# Fitting a minibinder to glutaredoxin

This site on glutaredoxin mixes aromatic and aliphatic side chains with acidic and basic ones. The chemical problem is to cover nonpolar surface while leaving the neighbouring polar groups either a partner or access to water. The binder has 69 residues and approaches the site with its first two helices.

Target sequence: MSYEELFPKLDAFVESNKVVLFMKGDPEAPKCGFSKKVVEALKNEGVESFAHMNILANDTLREGVKKYSDWPTYPQLYVDGEFVGGCDIVLQMAEDGELHELLLEKGVITA

Starting binder: GPTAKQRAEFYIAAAKIAVIRAAKRLPGGPEDEIQALSDAHFKEYREEIRVMSADETAAYLARQEEKLQ

All structures and outcomes here are computed rather than measured, and real binding may differ. Each variant carries one substitution and is compared with the parent sequence, meaning the best design up to that point. A substitution is carried forward only where stated.

## A13R

Problem: Binder Ala13, in helix 1, has no steady contact with the target. Say whether A13R raises predicted binding.

Solution: It doesn't; it lowers it sharply, and the binder can no longer be placed with confidence. Target contacts do not explain this, though the bulky arginine may disturb the binder's own fold.

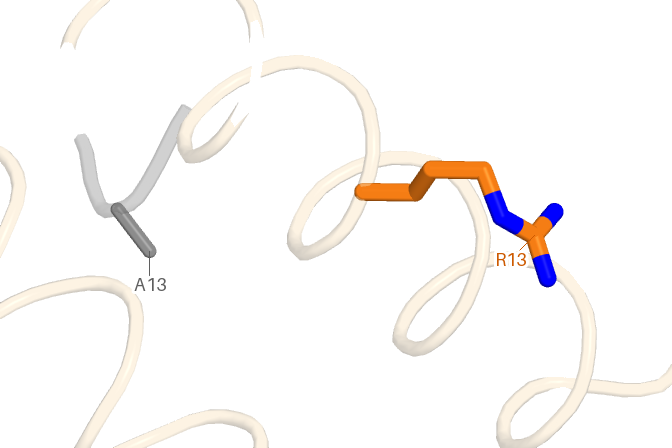
A13R laid onto the parent's pose, with the old side chain gray and the new one orange; target residues, otherwise blue, are too distant to be drawn. Throughout, dashed lines are the polar contacts of just the one model drawn; the text goes by what most predictions agree on, which may be fewer bonds.

## V19N

Problem: Binder Val19, in helix 1, rests against the target's Trp71 and Pro72. Does V19N make the modelled association less stable?

Solution: Yes, much less stable, and no reliable binding geometry emerges. A polar amide is probably a poor replacement for nonpolar surface beside these rings.

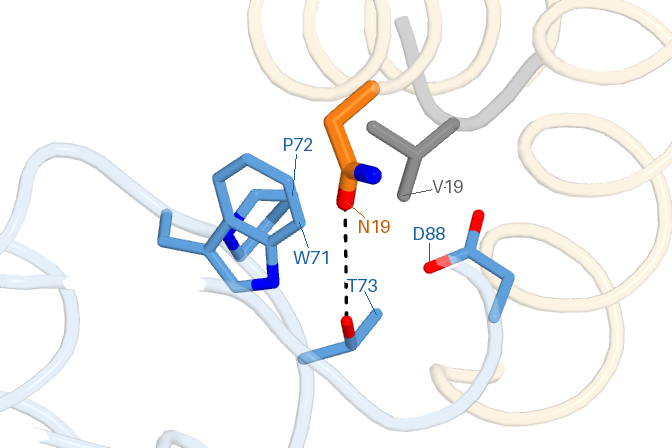
V19N with target Trp71, Pro72, Thr73 and Asp88.

## D32I

Problem: Binder Asp32, in helix 2, forms a salt bridge with the target's Lys24 and touches its Cys32 and Phe34. What is the expected affinity change for D32I?

Solution: A large decrease, with the binder's position left uncertain. Isoleucine cannot pair with lysine, and the starting interface may depend on an acid here.

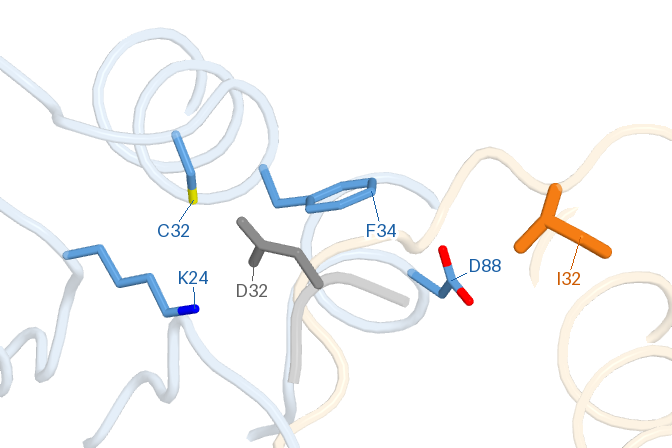
D32I laid onto the parent's pose, with target Lys24, Cys32 and Phe34.

## F42S

Problem: Binder Phe42, in helix 2, lies against the target's Asp88 and Gln92. Is F42S likely to harm binding?

Solution: Yes, the predicted harm is severe, and no dependable complex results. Serine is presumably too small to cover the stretch of target helix that the ring spans.

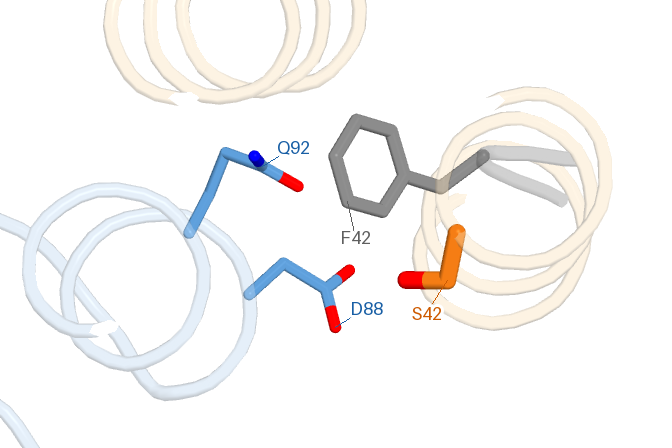
F42S laid onto the parent's pose, with target Asp88 and Gln92.

## Q35M

Problem: Binder Gln35, in helix 2, touches the target's Phe34 and Thr73 and hydrogen-bonds to its Thr73 and Asp88. Does Q35M improve complementarity in the modelled interface?

Solution: No, predicted binding worsens greatly, and the binder's placement becomes doubtful. Methionine has similar reach but no amide, which suggests that hydrogen bonding matters here.

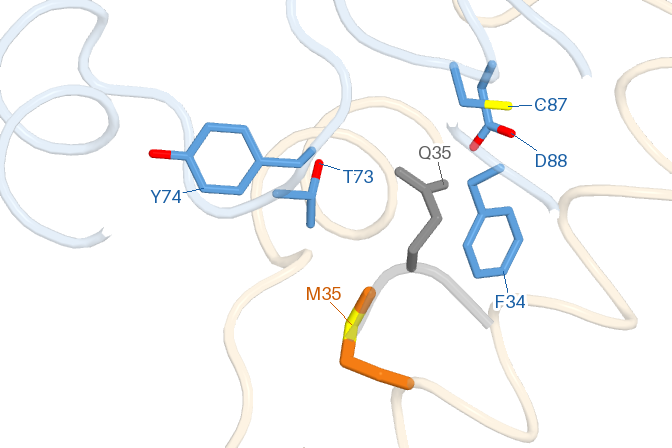
Q35M laid onto the parent's pose, with target Phe34, Thr73 and Asp88.

## Q35Y

Problem: Q35Y replaces the same binder glutamine, the partner of target Thr73 and Asp88, with a hydroxyl-bearing ring. Is predicted binding lost?

Solution: Yes, it declines steeply, again without a trustworthy arrangement of the chains. Tyrosine can form hydrogen bonds, but its rigid ring probably cannot put the hydroxyl where the amide sits.

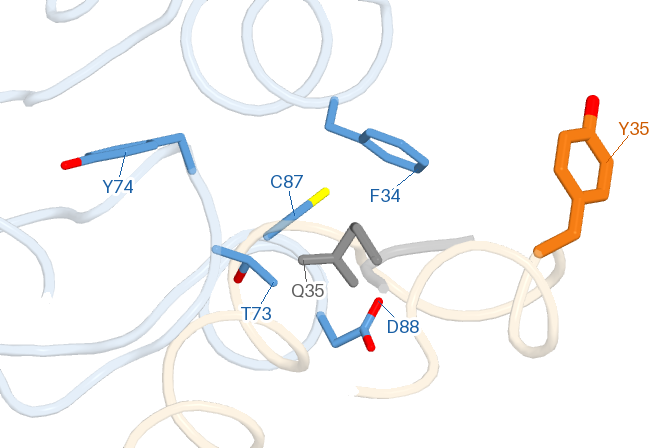
Q35Y laid onto the parent's pose, with target Phe34, Thr73 and Asp88.

## A15S

Problem: Binder Ala15, in helix 1, touches the target's Ile89. Say whether A15S raises predicted binding.

Solution: It does, and A15S enters the parent sequence. Ser15 keeps the Ile89 contact and hydrogen-bonds to the target's Asp88, while binder Gln35 gives up its own bond to that residue. The small hydroxyl probably satisfies the carboxylate without crowding the interface.

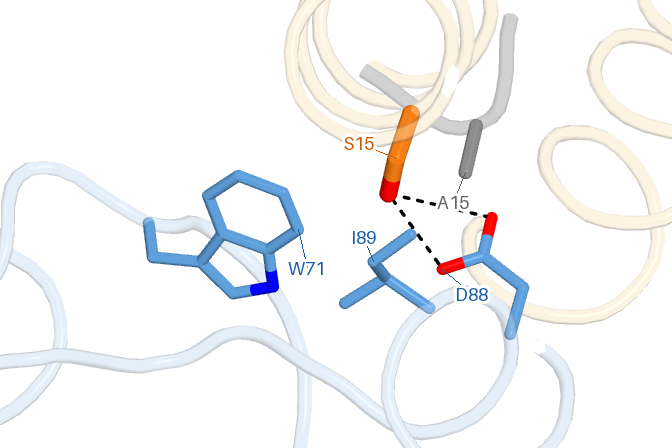
A15S with target Trp71, Asp88 and Ile89.

## R46Y

Problem: Binder Arg46, in helix 2, hydrogen-bonds to the target's Gln92. Does R46Y make the modelled association less stable?

Solution: Yes, far less stable. Tyr46 touches Gln92 without the hydrogen bond. Binder Phe42 gains contact with target Ile89, but binder Ala8, Ala23 and Glu31 lose contact with target Glu98, Pro72 and Thr73, respectively. A flexible cation probably suits this acidic edge of the site better than a ring does.

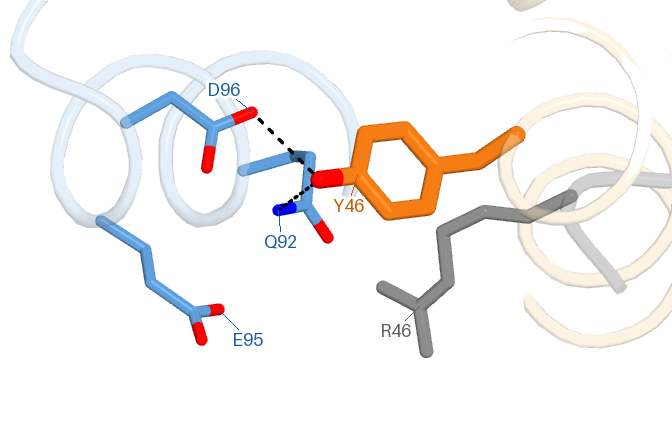
R46Y with target Gln92, Glu95 and Asp96.

## I34D

Problem: Binder Ile34, in helix 2, leans on the target's Thr73. What is the expected affinity change for I34D?

Solution: A large decrease, with no well-defined complex. Aspartate may put a charge where water has little access, and it also supports a helix less well than isoleucine.

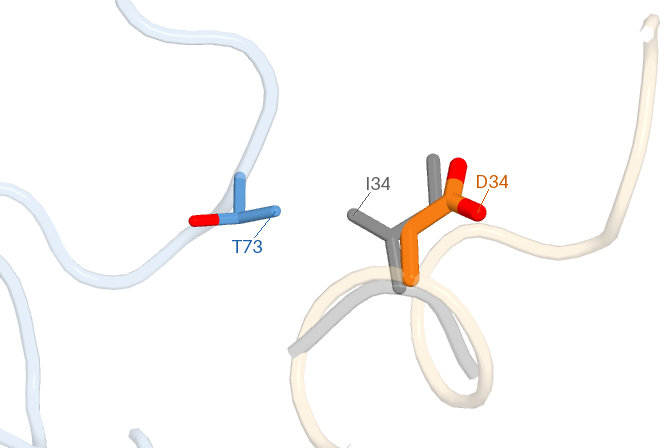
I34D with target Thr73.

## V19Y

Problem: Binder Val19 sits against the target's Trp71 and Pro72, both in a loop. Is V19Y likely to harm binding?

Solution: No, it is predicted to help, and V19Y joins A15S in the parent sequence. Tyr19 lies against the target's Pro72 and Thr73, where its broad ring plausibly covers the loop better.

Other contacts shift and may contribute. Binder Arg7 gains a salt bridge with target Glu98, and binder Tyr11 moves from target Gln92 to Ile89 and Met93. Binder Ala8 and Ala23 lose touch with target Glu98 and Pro72, respectively.

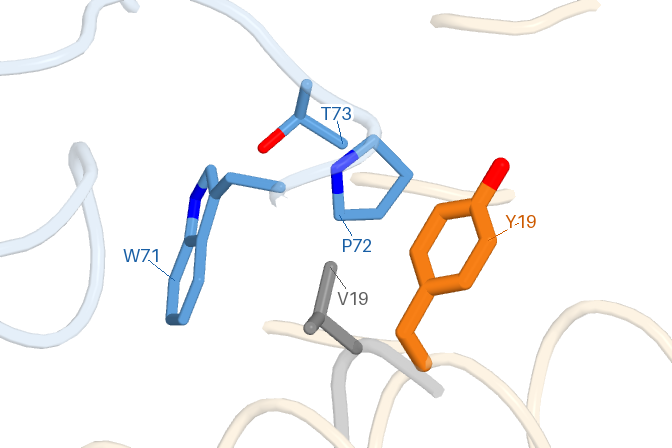
V19Y with target Trp71, Pro72 and Thr73.

## K16G

Problem: Binder Lys16, in helix 1, forms a salt bridge with the target's Asp70 and runs alongside its Trp71. Does K16G improve complementarity in the modelled interface?

Solution: No, predicted binding worsens greatly. Gly16 only grazes Trp71 and offers Asp70 no charge. Both losses probably matter, and glycine may also loosen the helix.

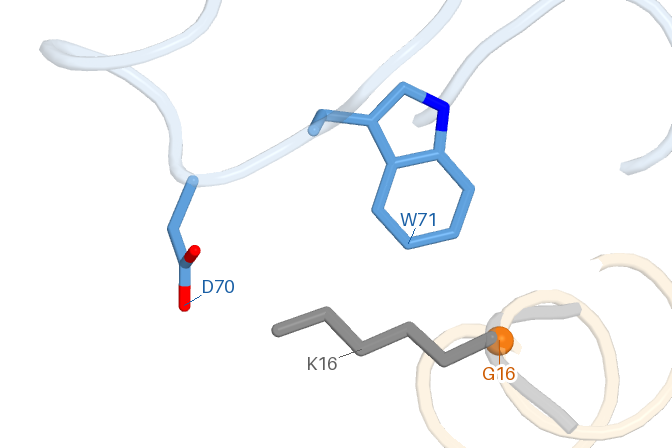
K16G with target Asp70 and Trp71.

## Q35E

Problem: Binder Gln35 now hydrogen-bonds to the backbone of the target's Tyr74 while touching its Phe34 and Thr73. Is predicted binding lost with Q35E?

Solution: Yes, it declines sharply, even though binder Glu35 and Asp32 both gain salt bridges with target Lys24. Glu35 still touches Thr73 but loses Phe34 and the backbone bond. Farther away, binder Tyr11 trades its contacts with target Ile89 and Met93, and its hydrogen bond to Glu98, for contact with Gln92. The new charge pairs apparently cannot replace what the neutral amide provides.

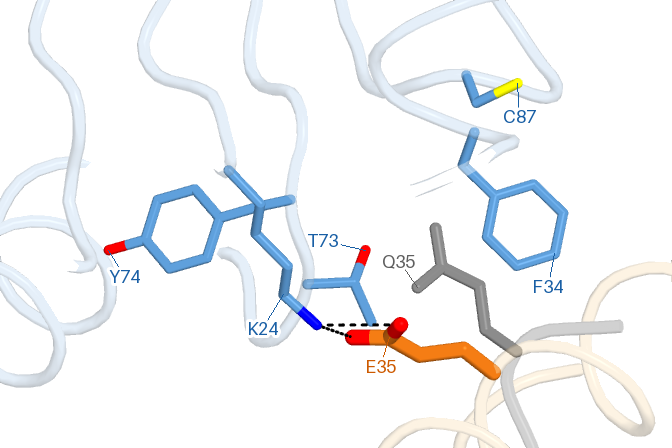
Q35E with target Lys24, Phe34, Thr73 and Tyr74.

## Y11R

Problem: Binder Tyr11, in helix 1, touches the target's Ile89, Met93 and Glu98 and hydrogen-bonds to the last. Say whether Y11R raises predicted binding.

Solution: It doesn't; predicted binding is about level, so tyrosine stays. Arg11 lies along the target's Ile89, Gln92 and Met93 and forms a salt bridge with its Glu98, while binder Arg46 loses one with target Asp96. The gains and losses may simply cancel.

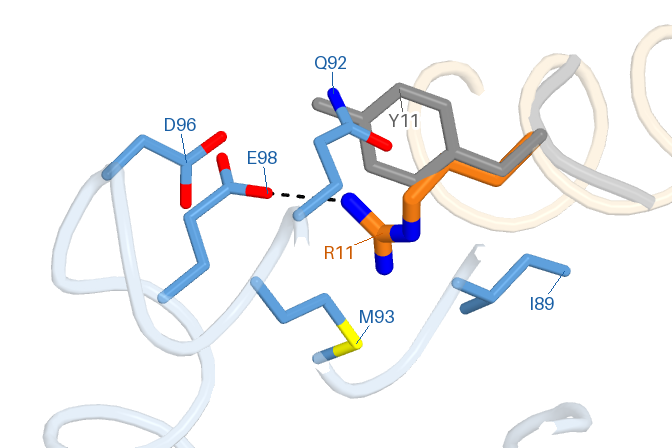
Y11R with target Ile89, Gln92, Met93, Asp96 and Glu98.

## F42E

Problem: Binder Phe42 now covers the target's Asp88, Ile89 and Gln92. Does F42E make the modelled association less stable?

Solution: Yes, much less stable, and the chains find no convincing fit. Glutamate removes the ring and would bring negative charge near Asp88, both probably costly.

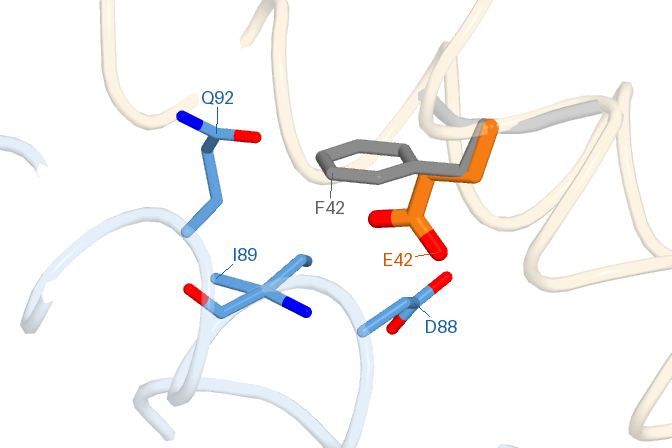
F42E laid onto the parent's pose, with target Asp88, Ile89 and Gln92.

## Y19R

Problem: Binder Tyr19 rests on the target's Pro72 and Thr73. What is the expected affinity change for Y19R?

Solution: A large decrease. Arg19 makes only glancing contact with those residues. Binder Glu31 also loses its salt bridges with target Lys24 and Arg62, and binder Gln35 its bond to the target's Tyr74 backbone. Together with V19N, this suggests that the loop prefers a largely nonpolar partner.

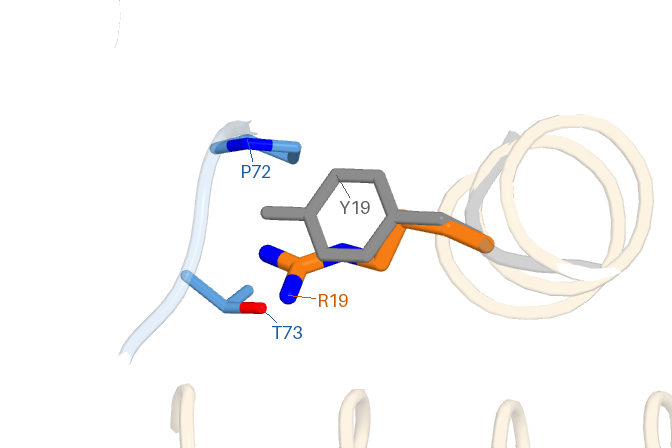
Y19R with target Pro72 and Thr73.

## F42D

Problem: F42D puts aspartate where the binder's phenyl ring meets target Asp88, Ile89 and Gln92. Is it likely to harm binding?

Solution: Yes, predicted binding is far weaker, and the binder's position is unresolved. As with glutamate, lost surface contact and repulsion from Asp88 are plausible causes.

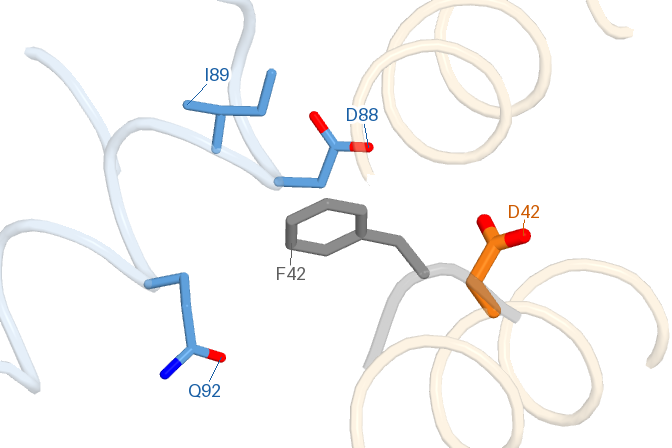
F42D laid onto the parent's pose, with target Asp88, Ile89 and Gln92.

## D32E

Problem: In the current parent sequence, binder Asp32 only brushes the target's Phe34. Does D32E improve complementarity in the modelled interface?

Solution: No, predicted binding is essentially unchanged, and aspartate stays. Glu32 only skims the target's Lys24, Cys32 and Phe34. With the charge preserved, the extra length seems to matter little.

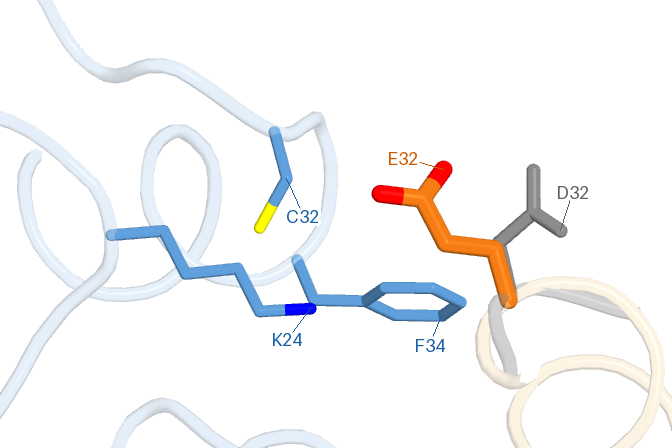
D32E with target Lys24, Cys32 and Phe34.

## D39M

Problem: Binder Asp39, in helix 2, touches the target's Asp88, which carries the same charge. Is predicted binding lost with D39M?

Solution: No, it is preserved at about the same level, and the parent sequence stands. Met39 removes the like-charge pairing and contacts the target's Phe34, Cys87 and Asp88. The contacts do not explain why this brings no gain.

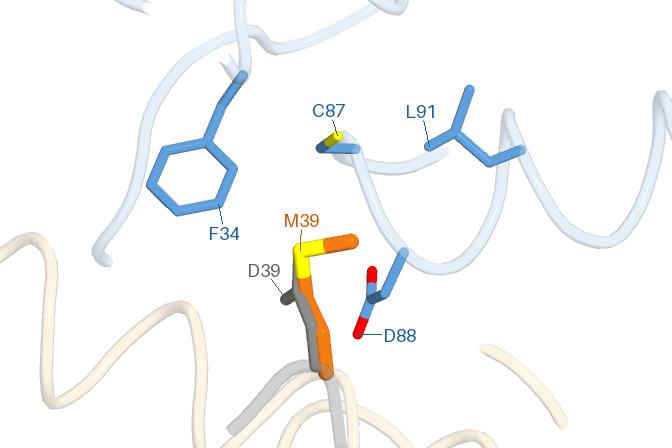
D39M with target Phe34, Cys87, Asp88 and Leu91.

## F42Y

Problem: F42Y adds a hydroxyl to the binder ring that covers target Asp88, Ile89 and Gln92. Say whether it raises predicted binding.

Solution: It doesn't; predicted binding is roughly flat, and phenylalanine stays. Tyr42 keeps the same contacts, and binder Arg46 gains a salt bridge with target Glu98. Set beside the serine and acidic variants, this points to the ring as the useful feature.

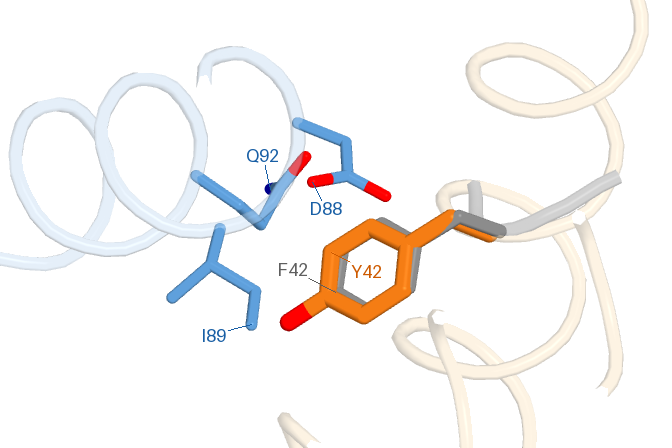
F42Y with target Asp88, Ile89 and Gln92.

## What this target wants from a binder

The best design of the series is A15S/V19Y. Its predicted binding is far better than that of the starting binder, and its interface is modelled with confidence.

Final binder: GPTAKQRAEFYIAASKIAYIRAAKRLPGGPEDEIQALSDAHFKEYREEIRVMSADETAAYLARQEEKLQ

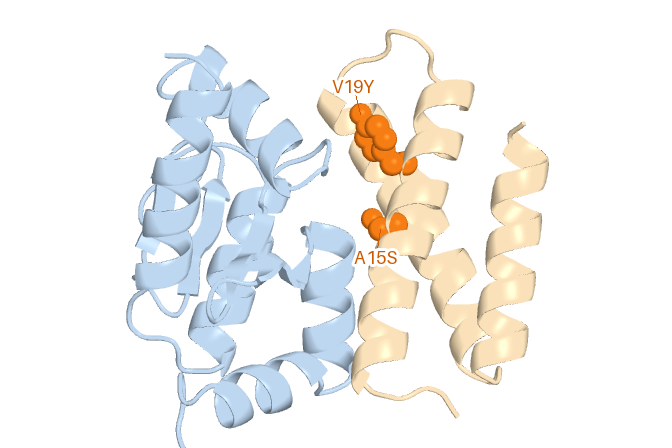
The whole final complex, with the target pale blue, the binder pale orange and the A15S/V19Y side chains as orange spheres.

On binder helix 1, the predictions favor a small hydroxyl at position 15 for target Asp88, lysine at 16 for target Asp70 and Trp71, and tyrosine at 19 against target Pro72 and Thr73. Position 11 accepts tyrosine or arginine, each of which lies along target Ile89 and Met93 and offers a polar tip to Glu98.

On helix 2, they favor nonpolar isoleucine at 34, a neutral amide at 35 for the target's Tyr74 backbone, an aromatic ring at 42 over target Asp88, Ile89 and Gln92, and arginine at 46 near target Asp96. Position 32 takes either acid, and 39 takes aspartate or methionine. The modelled interface also has salt bridges from binder Glu31 to target Lys24, Arg62 and Lys66, from binder Arg7 to target Glu98, and from binder Lys43 to target Glu95, although no variant tests these directly.

The predictions disfavor arginine at binder position 13, glycine at 16, asparagine or arginine at 19, isoleucine at 32, aspartate at 34, serine or an acid at 42, and tyrosine at 46. They also disfavor every replacement tried for binder Gln35, including one that adds salt bridges, so a new contact has to be weighed against those it displaces.